# Mutating a nanobody against small ubiquitin-related modifier 1-like

The target is small ubiquitin-related modifier 1-like, from Pentapetalae.

Target sequence: MSASGERGNQEEEKPVANQGLYIELNVNDQWGNKVYFKMKRTGQLGTLLNAYCDRQSVDIKTIVFLFDGRLLRAHLTPDELDMKDGDAIDAMLQQIGGGFQFL

Starting nanobody, numbered sequentially along the chain: QVQLVESGGGSVQAGGSLRLSCAASGYTSSLDTMGWFRQAPGKEREGVAALRTANGKTYYADSVKGRFTVSLDNAKNTVYLQMNSLKPEDTALYYCAASSAYLIDILNPNYMDYWGQGTQVTVSA

Structure prediction before any mutation:
Amino acid sequence: MSASGERGNQEEEKPVANQGLYIELNVNDQWGNKVYFKMKRTGQLGTLLNAYCDRQSVDIKTIVFLFDGRLLRAHLTPDELDMKDGDAIDAMLQQIGGGFQFL
Amino acid sequence: QVQLVESGGGSVQAGGSLRLSCAASGYTSSLDTMGWFRQAPGKEREGVAALRTANGKTYYADSVKGRFTVSLDNAKNTVYLQMNSLKPEDTALYYCAASSAYLIDILNPNYMDYWGQGTQVTVSA
């Protein structure tokens, strides 16, 4: 069962300071496959990226990760990027010529 | 849509062994993680042992490594916790839990989607 998305806010009215310590994020590949992750909002996203590659049995060096169309930097946290439950990270095969960098 | 039923709890003297079982039913093919959590009186619920259903990789809290073993019988959709060399500090209500999401911190109880009712384990000195 995938979390959230159908309602936007599940917490009490006006608990903005306490929106939960955890966030559910999707990683979408170029073929429409989704993997759902749960992590702390203060955890580094690099941990999620490594977990995705481990789960998919792919080399992290072959994947470029994007959030909002921009290269996702592994040291940033969901809080620093103002991510919300159900937000998506795009995982794309690295193009010939090294068009993107990560880590 | 997933139900978890624990069994196997009881009382044992220190140094003894117990084996807990957790039968899963319902939409179990959606589960990525199954595991065991415990709560002692006056303490917060903590992760004990868990595994990923896809590859069987196991994870343990430091306090139980070498003494507890988590395993999965796929044919029965049943996860087990073999508890050896039990100590009074292991006394707690033990819960089976599961999640359909890939958990970055697999032993964090706040990530679990489904919970059993719990089975008591009491270890006397």
């Amino acid at each position: 069962m995938s979390a959230s998305g159908e309602r936007g806010n599940q917490e009490e009215e006006k608990p903005v300071a306490n929106q939960g310590l955890y966030i559910e994020l999707n990683v979408n590949d170029q073929w429409g496959n989704k993997v759902y992750f749960k992590m702390k909002r203060t955890g580094q996203l690099g941990t999620l990226l490594n977990a995705y590659c481990d789960r998919q049995s792919v080399d992290i060096k072959t994947i470029v990760f994007l959030f909002d169309g921009r290269l996702l930097r592994a040291h940033l946290t969901p809080d620093e990027l103002d991510m919300k439950d159900g937000d998506a990270i795009d995982a794309m095969l690295q193009q010939i010529g090294g068009g993107f960098q990560f880590l | 849509q997933v139900q978890l039923v624990e069994s196997g709890g009881g009382s044992v003297q220190a140094g003894g062994s117990l084996r807990l079982s957790c039968a899963a039913s319902g939409y179990t093919s959606s589960l990525d993680t199954m595991g065991w959590f415990r709560q002692a009186p006056g303490k917060e619920r903590e992760g004990v042992a868990a595994l990923r259903t896809a590859n069987g990789k196991t994870y343990y809290a430091d306090s139980v490594k070498g003494r507890f073993t988590v395993s999965l019988d796929n044919a029965k959709n049943t996860v087990y916790l073999q508890m050896n060399s039990l100590k009074p500090e292991d006394t707690a209500l033990y819960y089976c839990a599961a999640s359909s999401a890939y958990l970055i911190d697999i032993l964090n109880p706040n990530y679990m989607d489904y919970w059993g009712q719990g089975t008591q384990v009491t270890v006397s000195a």

All structures and effects on binding here are a prediction model's presumably reasonable guesses, and none is measured.

## Round 1: Tyr111Glu

Q: The nanobody's Tyr111, in CDR3, rests against target Tyr22, Lys38 and Met39. Its backbone hydrogen-bonds to Lys38, and its side chain to the backbone of target Lys40. Is Tyr111Glu a good or bad idea for binding?

A: A bad idea; predicted binding drops. The model cannot place the variant reliably. Despite the nearby lysines, a charged side chain probably replaces the ring's packing poorly. The starting design remains the incumbent.

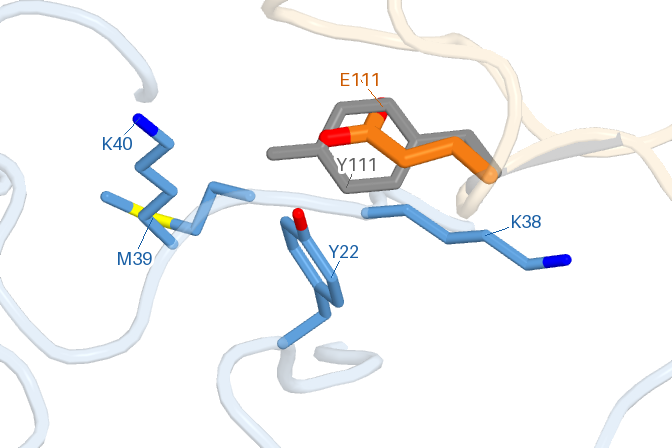
Tyr111Glu laid onto the earlier pose, with the old side chain gray, the new one orange, and target Tyr22, Lys38, Met39 and Lys40 blue. Here and below, any dashes link polar atoms that lie close in one sampled model; the description keeps to bonds found in a majority of the models.

## Round 2: Tyr111Leu

Q: The same nanobody tyrosine, touching target Tyr22, Lys38, Met39 and Lys40, becomes leucine. Is binding lost with Tyr111Leu?

A: No, the model predicts a gain. The pose shifts, and Leu111 keeps the packing against Tyr22 and Lys38 and the backbone hydrogen bond to Lys38, while giving up Met39 and Lys40. A compact hydrophobic group may fit better between the target's ring and the lysine's carbon chain. This variant becomes the incumbent.

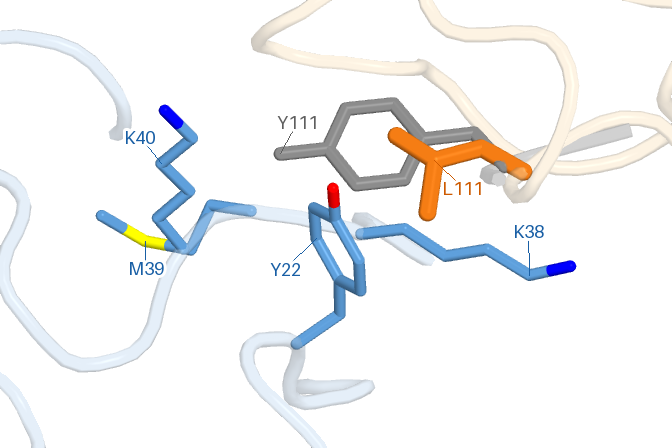
Tyr111Leu beside target Tyr22, Lys38, Met39 and Lys40.

## Round 3: Tyr102Arg

Q: Nanobody Tyr102, in CDR3, pairs its backbone with target Tyr36 and Lys38 and lies against Phe37 in that strand and Ala51 and Arg55 in a helix. Should I expect Tyr102Arg to boost binding?

A: No, expect a decline. No trustworthy pose emerges. Arginine would bring a positive charge close to Arg55 and onto a largely nonpolar patch, which may explain the loss.

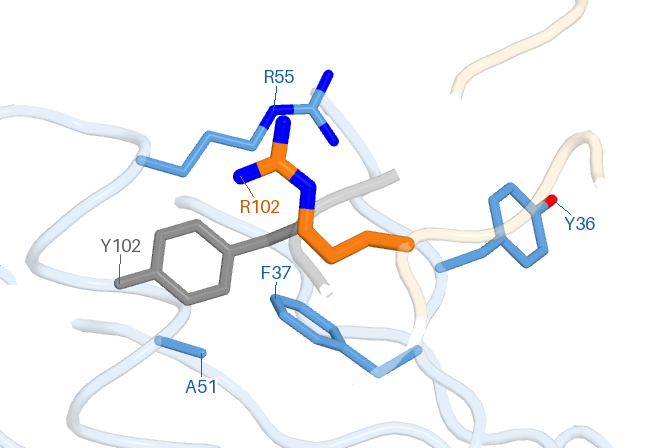
Tyr102Arg with target Tyr36, Phe37, Ala51 and Arg55.

## Round 4: Ala101Val

Q: Nanobody Ala101, in CDR3, nestles against target Tyr36 and Lys38. Does binding get worse or better with Ala101Val?

A: Much worse, the model predicts, and the pose becomes uncertain. There may be too little room for a branched side chain beside the paired backbones.

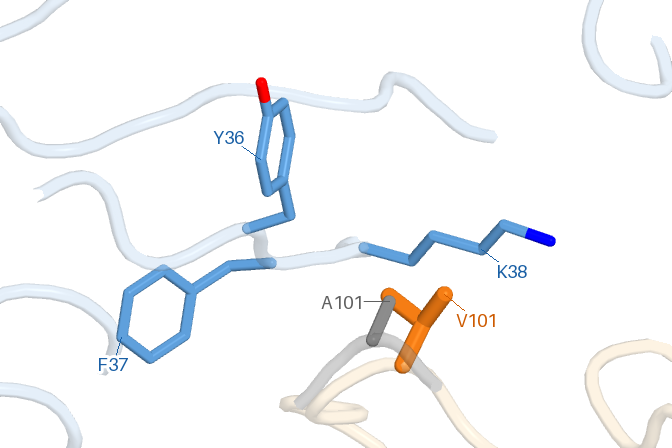
Ala101Val near target Tyr36, Phe37 and Lys38.

## Round 5: Asp105Asn

Q: Nanobody Asp105, in CDR3, only grazes target Lys38 and Lys40. Does Asp105Asn weaken binding?

A: Yes, sharply in the prediction, with no dependable pose. Asparagine is similar in size but neutral, so the aspartate may be attracting the lysines even without close contact.

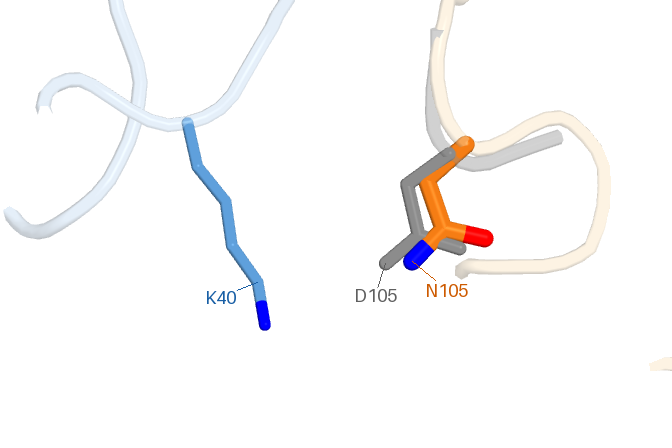
Asp105Asn near target Lys40.

## Round 6: Ile104Thr

Q: Nanobody Ile104, in CDR3, makes a backbone-to-backbone hydrogen bond with target Lys38 and packs against Lys38, Met39 and Thr47. Ile104Thr: good idea or bad?

A: Bad; computed affinity falls steeply, and the model is unsure where the nanobody sits. Threonine keeps the branching but is shorter and polar, so it probably fills the space between the target's strand and helix poorly.

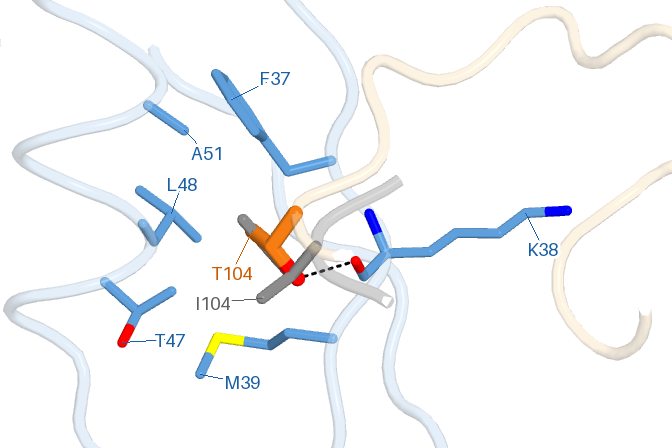
Ile104Thr among target Phe37, Lys38, Met39, Thr47, Leu48 and Ala51.

## Round 7: Asp105Tyr

Q: Nanobody Asp105, at the fringe of target Lys38 and Lys40, now becomes aromatic. Is binding lost with Asp105Tyr?

A: Yes, predicted binding declines, and no reliable pose is found. Tyrosine and asparagine differ greatly in shape but both remove the negative charge, which suggests that the charge matters.

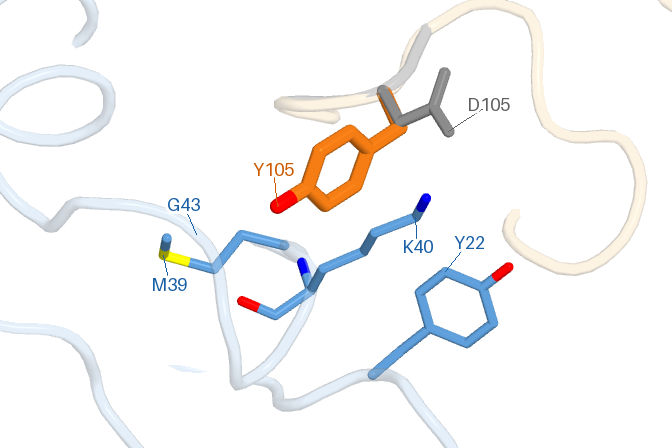
Asp105Tyr laid onto the earlier pose, near target Tyr22, Met39, Lys40 and Gly43.

## Round 8: Leu111Arg

Q: The incumbent's Leu111 leans on target Tyr22 and Lys38, with a backbone hydrogen bond to the latter. Should I expect Leu111Arg to boost binding?

A: No, expect a large decline. The variant's placement is uncertain. Repulsion from Lys38 is plausible, but glutamate also does poorly here, so the broader inference is that this spot prefers nonpolar packing to either charge.

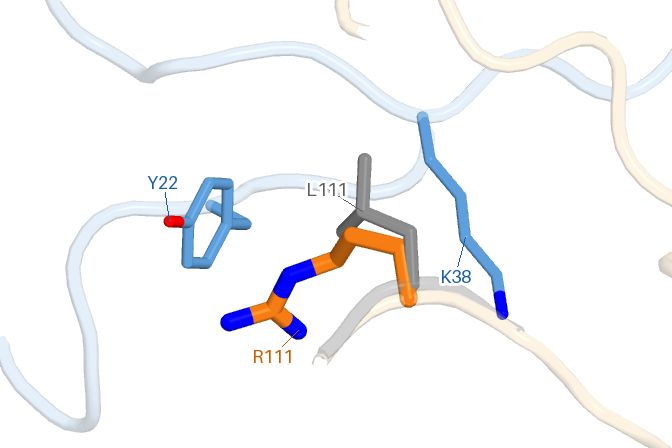
Leu111Arg laid onto the earlier pose, beside target Tyr22 and Lys38.

## Round 9: Tyr102Phe

Q: Nanobody Tyr102 contacts target Phe37, Ala51 and Arg55 while its backbone pairs with Tyr36 and Lys38. Does binding get worse or better when Tyr102Phe removes the hydroxyl?

A: Far worse, according to the model, which no longer settles on a pose. The tyrosine's contacts do not explain so large an effect, since its hydroxyl has no identified hydrogen bond to the target.

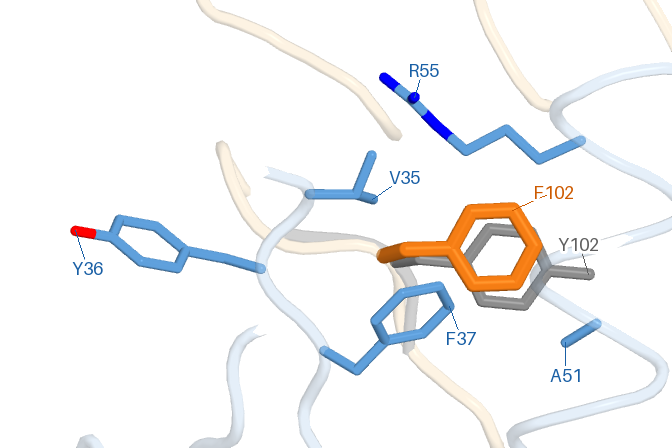
Tyr102Phe with target Val35, Tyr36, Phe37, Ala51 and Arg55.

## Round 10: Tyr102Leu

Q: The nanobody's ring at 102, lying against target Phe37, Ala51 and Arg55, gives way to an aliphatic chain. Does Tyr102Leu weaken binding?

A: No, predicted binding looks about the same. Leu102 keeps the backbone pairing and the Phe37 and Arg55 contacts but loses Ala51, while nanobody Ala54 gains contact with target Arg55. Neither ring nor hydroxyl seems essential. The incumbent keeps its tyrosine.

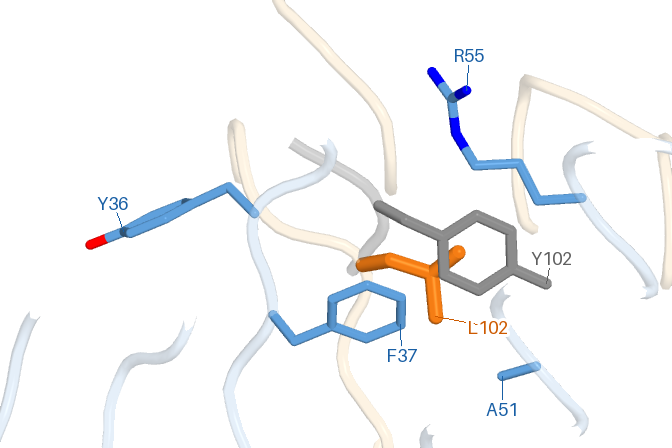
Tyr102Leu with target Tyr36, Phe37, Ala51 and Arg55.

## Round 11: Asp32Tyr

Q: Nanobody Asp32, in CDR1, forms a salt bridge with target Arg55. Is Asp32Tyr a good or bad idea?

A: Bad; modelled binding drops. The pose shifts, and Tyr32 touches and hydrogen-bonds to Arg55. These neutral contacts apparently do not repay the lost charge pair, so Asp32 stays.

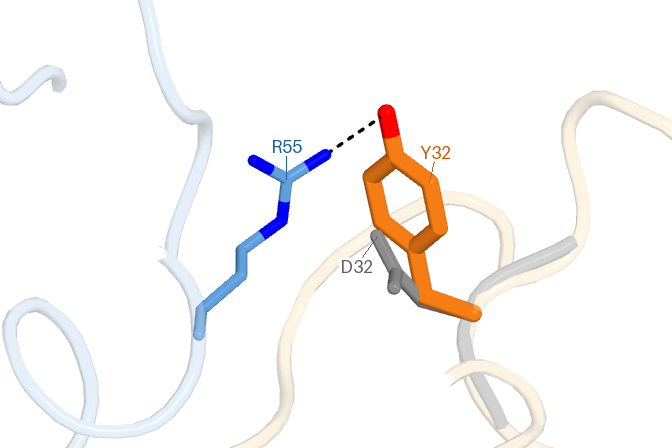
Asp32Tyr beside target Arg55, with the old nanobody laid onto the new pose.

## Round 12: Asn55Tyr

Q: Nanobody Asn55, in CDR2, just brushes target Asp54. Is binding lost with Asn55Tyr?

A: No, it is predicted to be roughly preserved. Tyr55 only skims target Asp54 and Arg55, so the larger side chain seems to add little at this edge. The mutation is not kept.

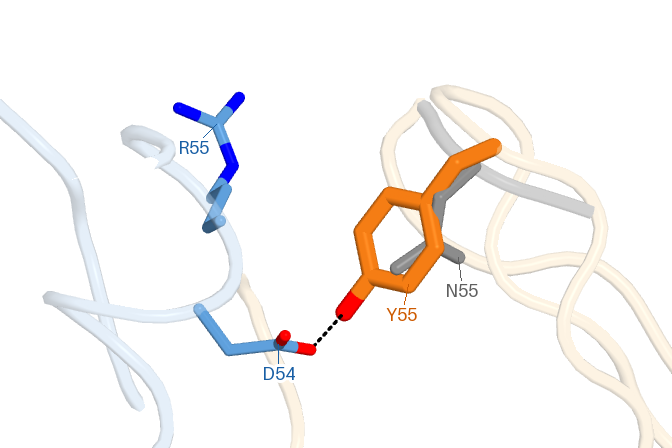
Asn55Tyr near target Asp54 and Arg55, with the old nanobody laid onto the new pose.

## Round 13: Tyr102Ile

Q: The incumbent's Tyr102 pairs with the backbone of target Tyr36 and Lys38 and covers Phe37, Ala51 and Arg55. Should I expect Tyr102Ile to boost binding?

A: Yes, a large boost is predicted. Ile102 retains the pairing and the Phe37 and Arg55 contacts, and trades Ala51 for target Val35. Nanobody Asn55 also gains a hydrogen bond to the backbone of target Asp54.

Since leucine changes little and phenylalanine does much worse, shape probably matters beyond hydrophobicity. Isoleucine branches next to the backbone, which favors a strand conformation and may help it reach Val35. The incumbent now carries Tyr102Ile/Tyr111Leu.

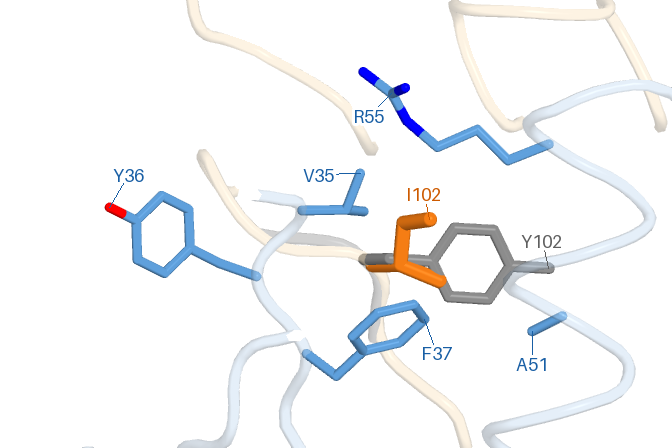
Tyr102Ile with target Val35, Tyr36, Phe37, Ala51 and Arg55.

## Round 14: Ala101Pro

Q: The incumbent's Ala101 touches target Tyr36, Phe37 and Lys38. Does binding get worse or better with Ala101Pro?

A: Much worse, by prediction. Pro101 touches the same three residues, but the pose shifts and nanobody Asn55 loses its bond to the backbone of target Asp54. Proline's rigid ring may distort the loop and, like valine, may be too bulky here.

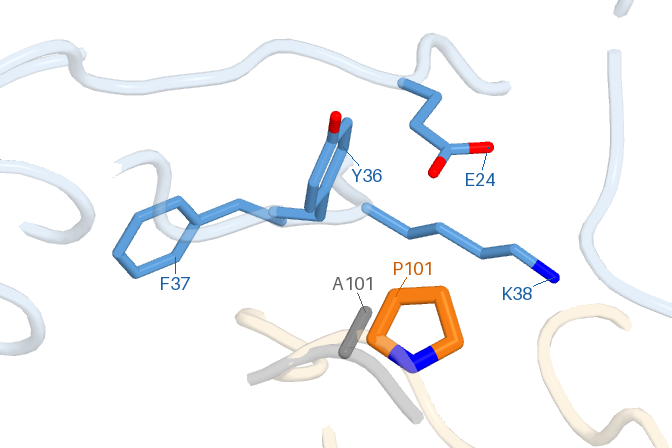
Ala101Pro near target Glu24, Tyr36, Phe37 and Lys38.

## Round 15: Ile104Ser

Q: The incumbent's Ile104 reaches target Met39, Thr47 and Leu48, and its backbone pairs with Lys38. Does Ile104Ser weaken binding?

A: Yes, computed binding weakens greatly, and the pose is left in doubt. As with threonine, a small polar group probably leaves this hydrophobic groove underfilled.

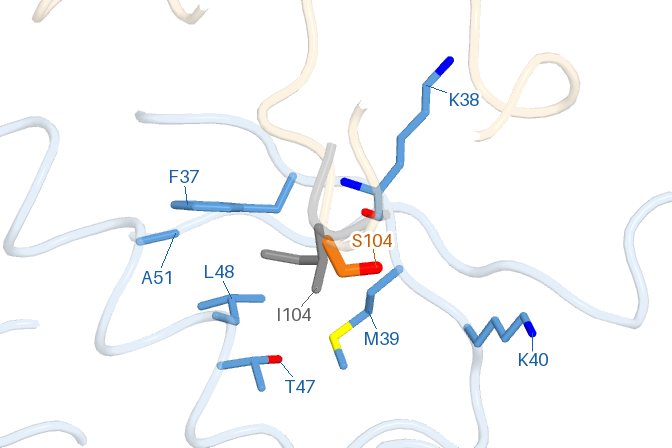
Ile104Ser laid onto the earlier pose, among target Phe37, Lys38, Met39, Lys40, Thr47, Leu48 and Ala51.

## Round 16: Ala54Tyr

Q: The incumbent's Ala54, in CDR2, makes only glancing contact with target Arg55. Ala54Tyr: good idea or bad?

A: Good; predicted affinity rises a lot. Tyr54 packs against Arg55, probably because a broad ring suits the arginine's long, flat-tipped side chain. Nanobody Asp32 adds packing against that arginine too, and Asp105 gains a hydrogen bond to target Tyr22. These gains apparently outweigh the loss of nanobody Asn55's bond to the backbone of target Asp54 and of Ile104's contact with target Leu48. This variant becomes the incumbent.

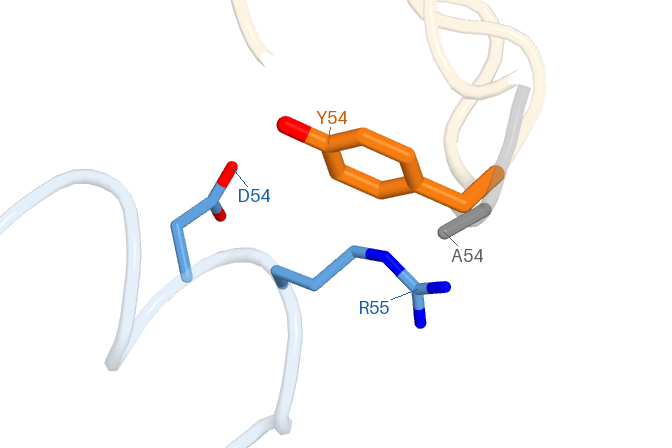
Ala54Tyr beside target Asp54 and Arg55.

## The resulting design

The best design overall is Ala54Tyr/Tyr102Ile/Tyr111Leu. It is predicted to bind far better than the starting nanobody, and its interface is modelled with confidence.

Final sequence: QVQLVESGGGSVQAGGSLRLSCAASGYTSSLDTMGWFRQAPGKEREGVAALRTYNGKTYYADSVKGRFTVSLDNAKNTVYLQMNSLKPEDTALYYCAASSAILIDILNPNLMDYWGQGTQVTVSA

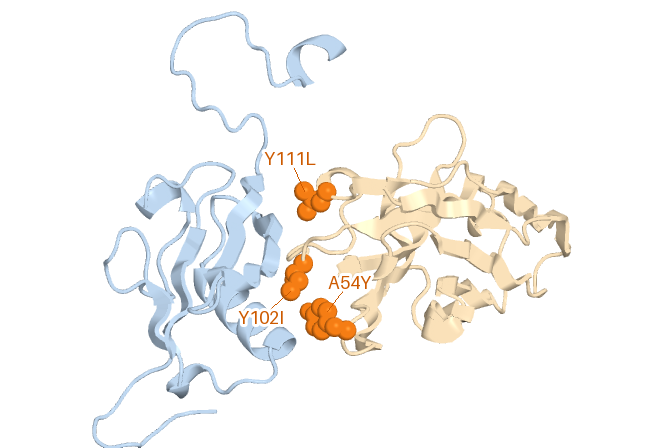
The final complex, with the target pale blue, the nanobody pale orange and the mutated side chains as orange spheres.

## What this target wants from a binder

The predictions favor a CDR3 that runs along the target's strand, with nanobody positions 102 and 104 pairing with the backbone of target Tyr36 and Lys38. Isoleucine does best at both, covering target Val35, Phe37 and Arg55 from 102, and Met39 and Thr47 from 104. They also favor a small alanine at nanobody 101 and a leucine at 111, against target Tyr22 and Lys38.

Around this core, the model prefers acidic residues near the target's basic ones. Nanobody Asp32 forms a salt bridge with target Arg55, and Asp105 hydrogen-bonds to target Tyr22 near the lysines. A tyrosine at nanobody 54 adds packing against the arginine, whereas one at 55 adds little. The nanobody's Leu103 and Asp113 also engage target Lys38, and its Asn108 bonds to Tyr22, though none of these three is tested by mutation.

The predictions argue against valine or proline at nanobody 101, arginine or phenylalanine at 102, small polar residues at 104, either charge at 111, and removing the negative charge at 32 or 105.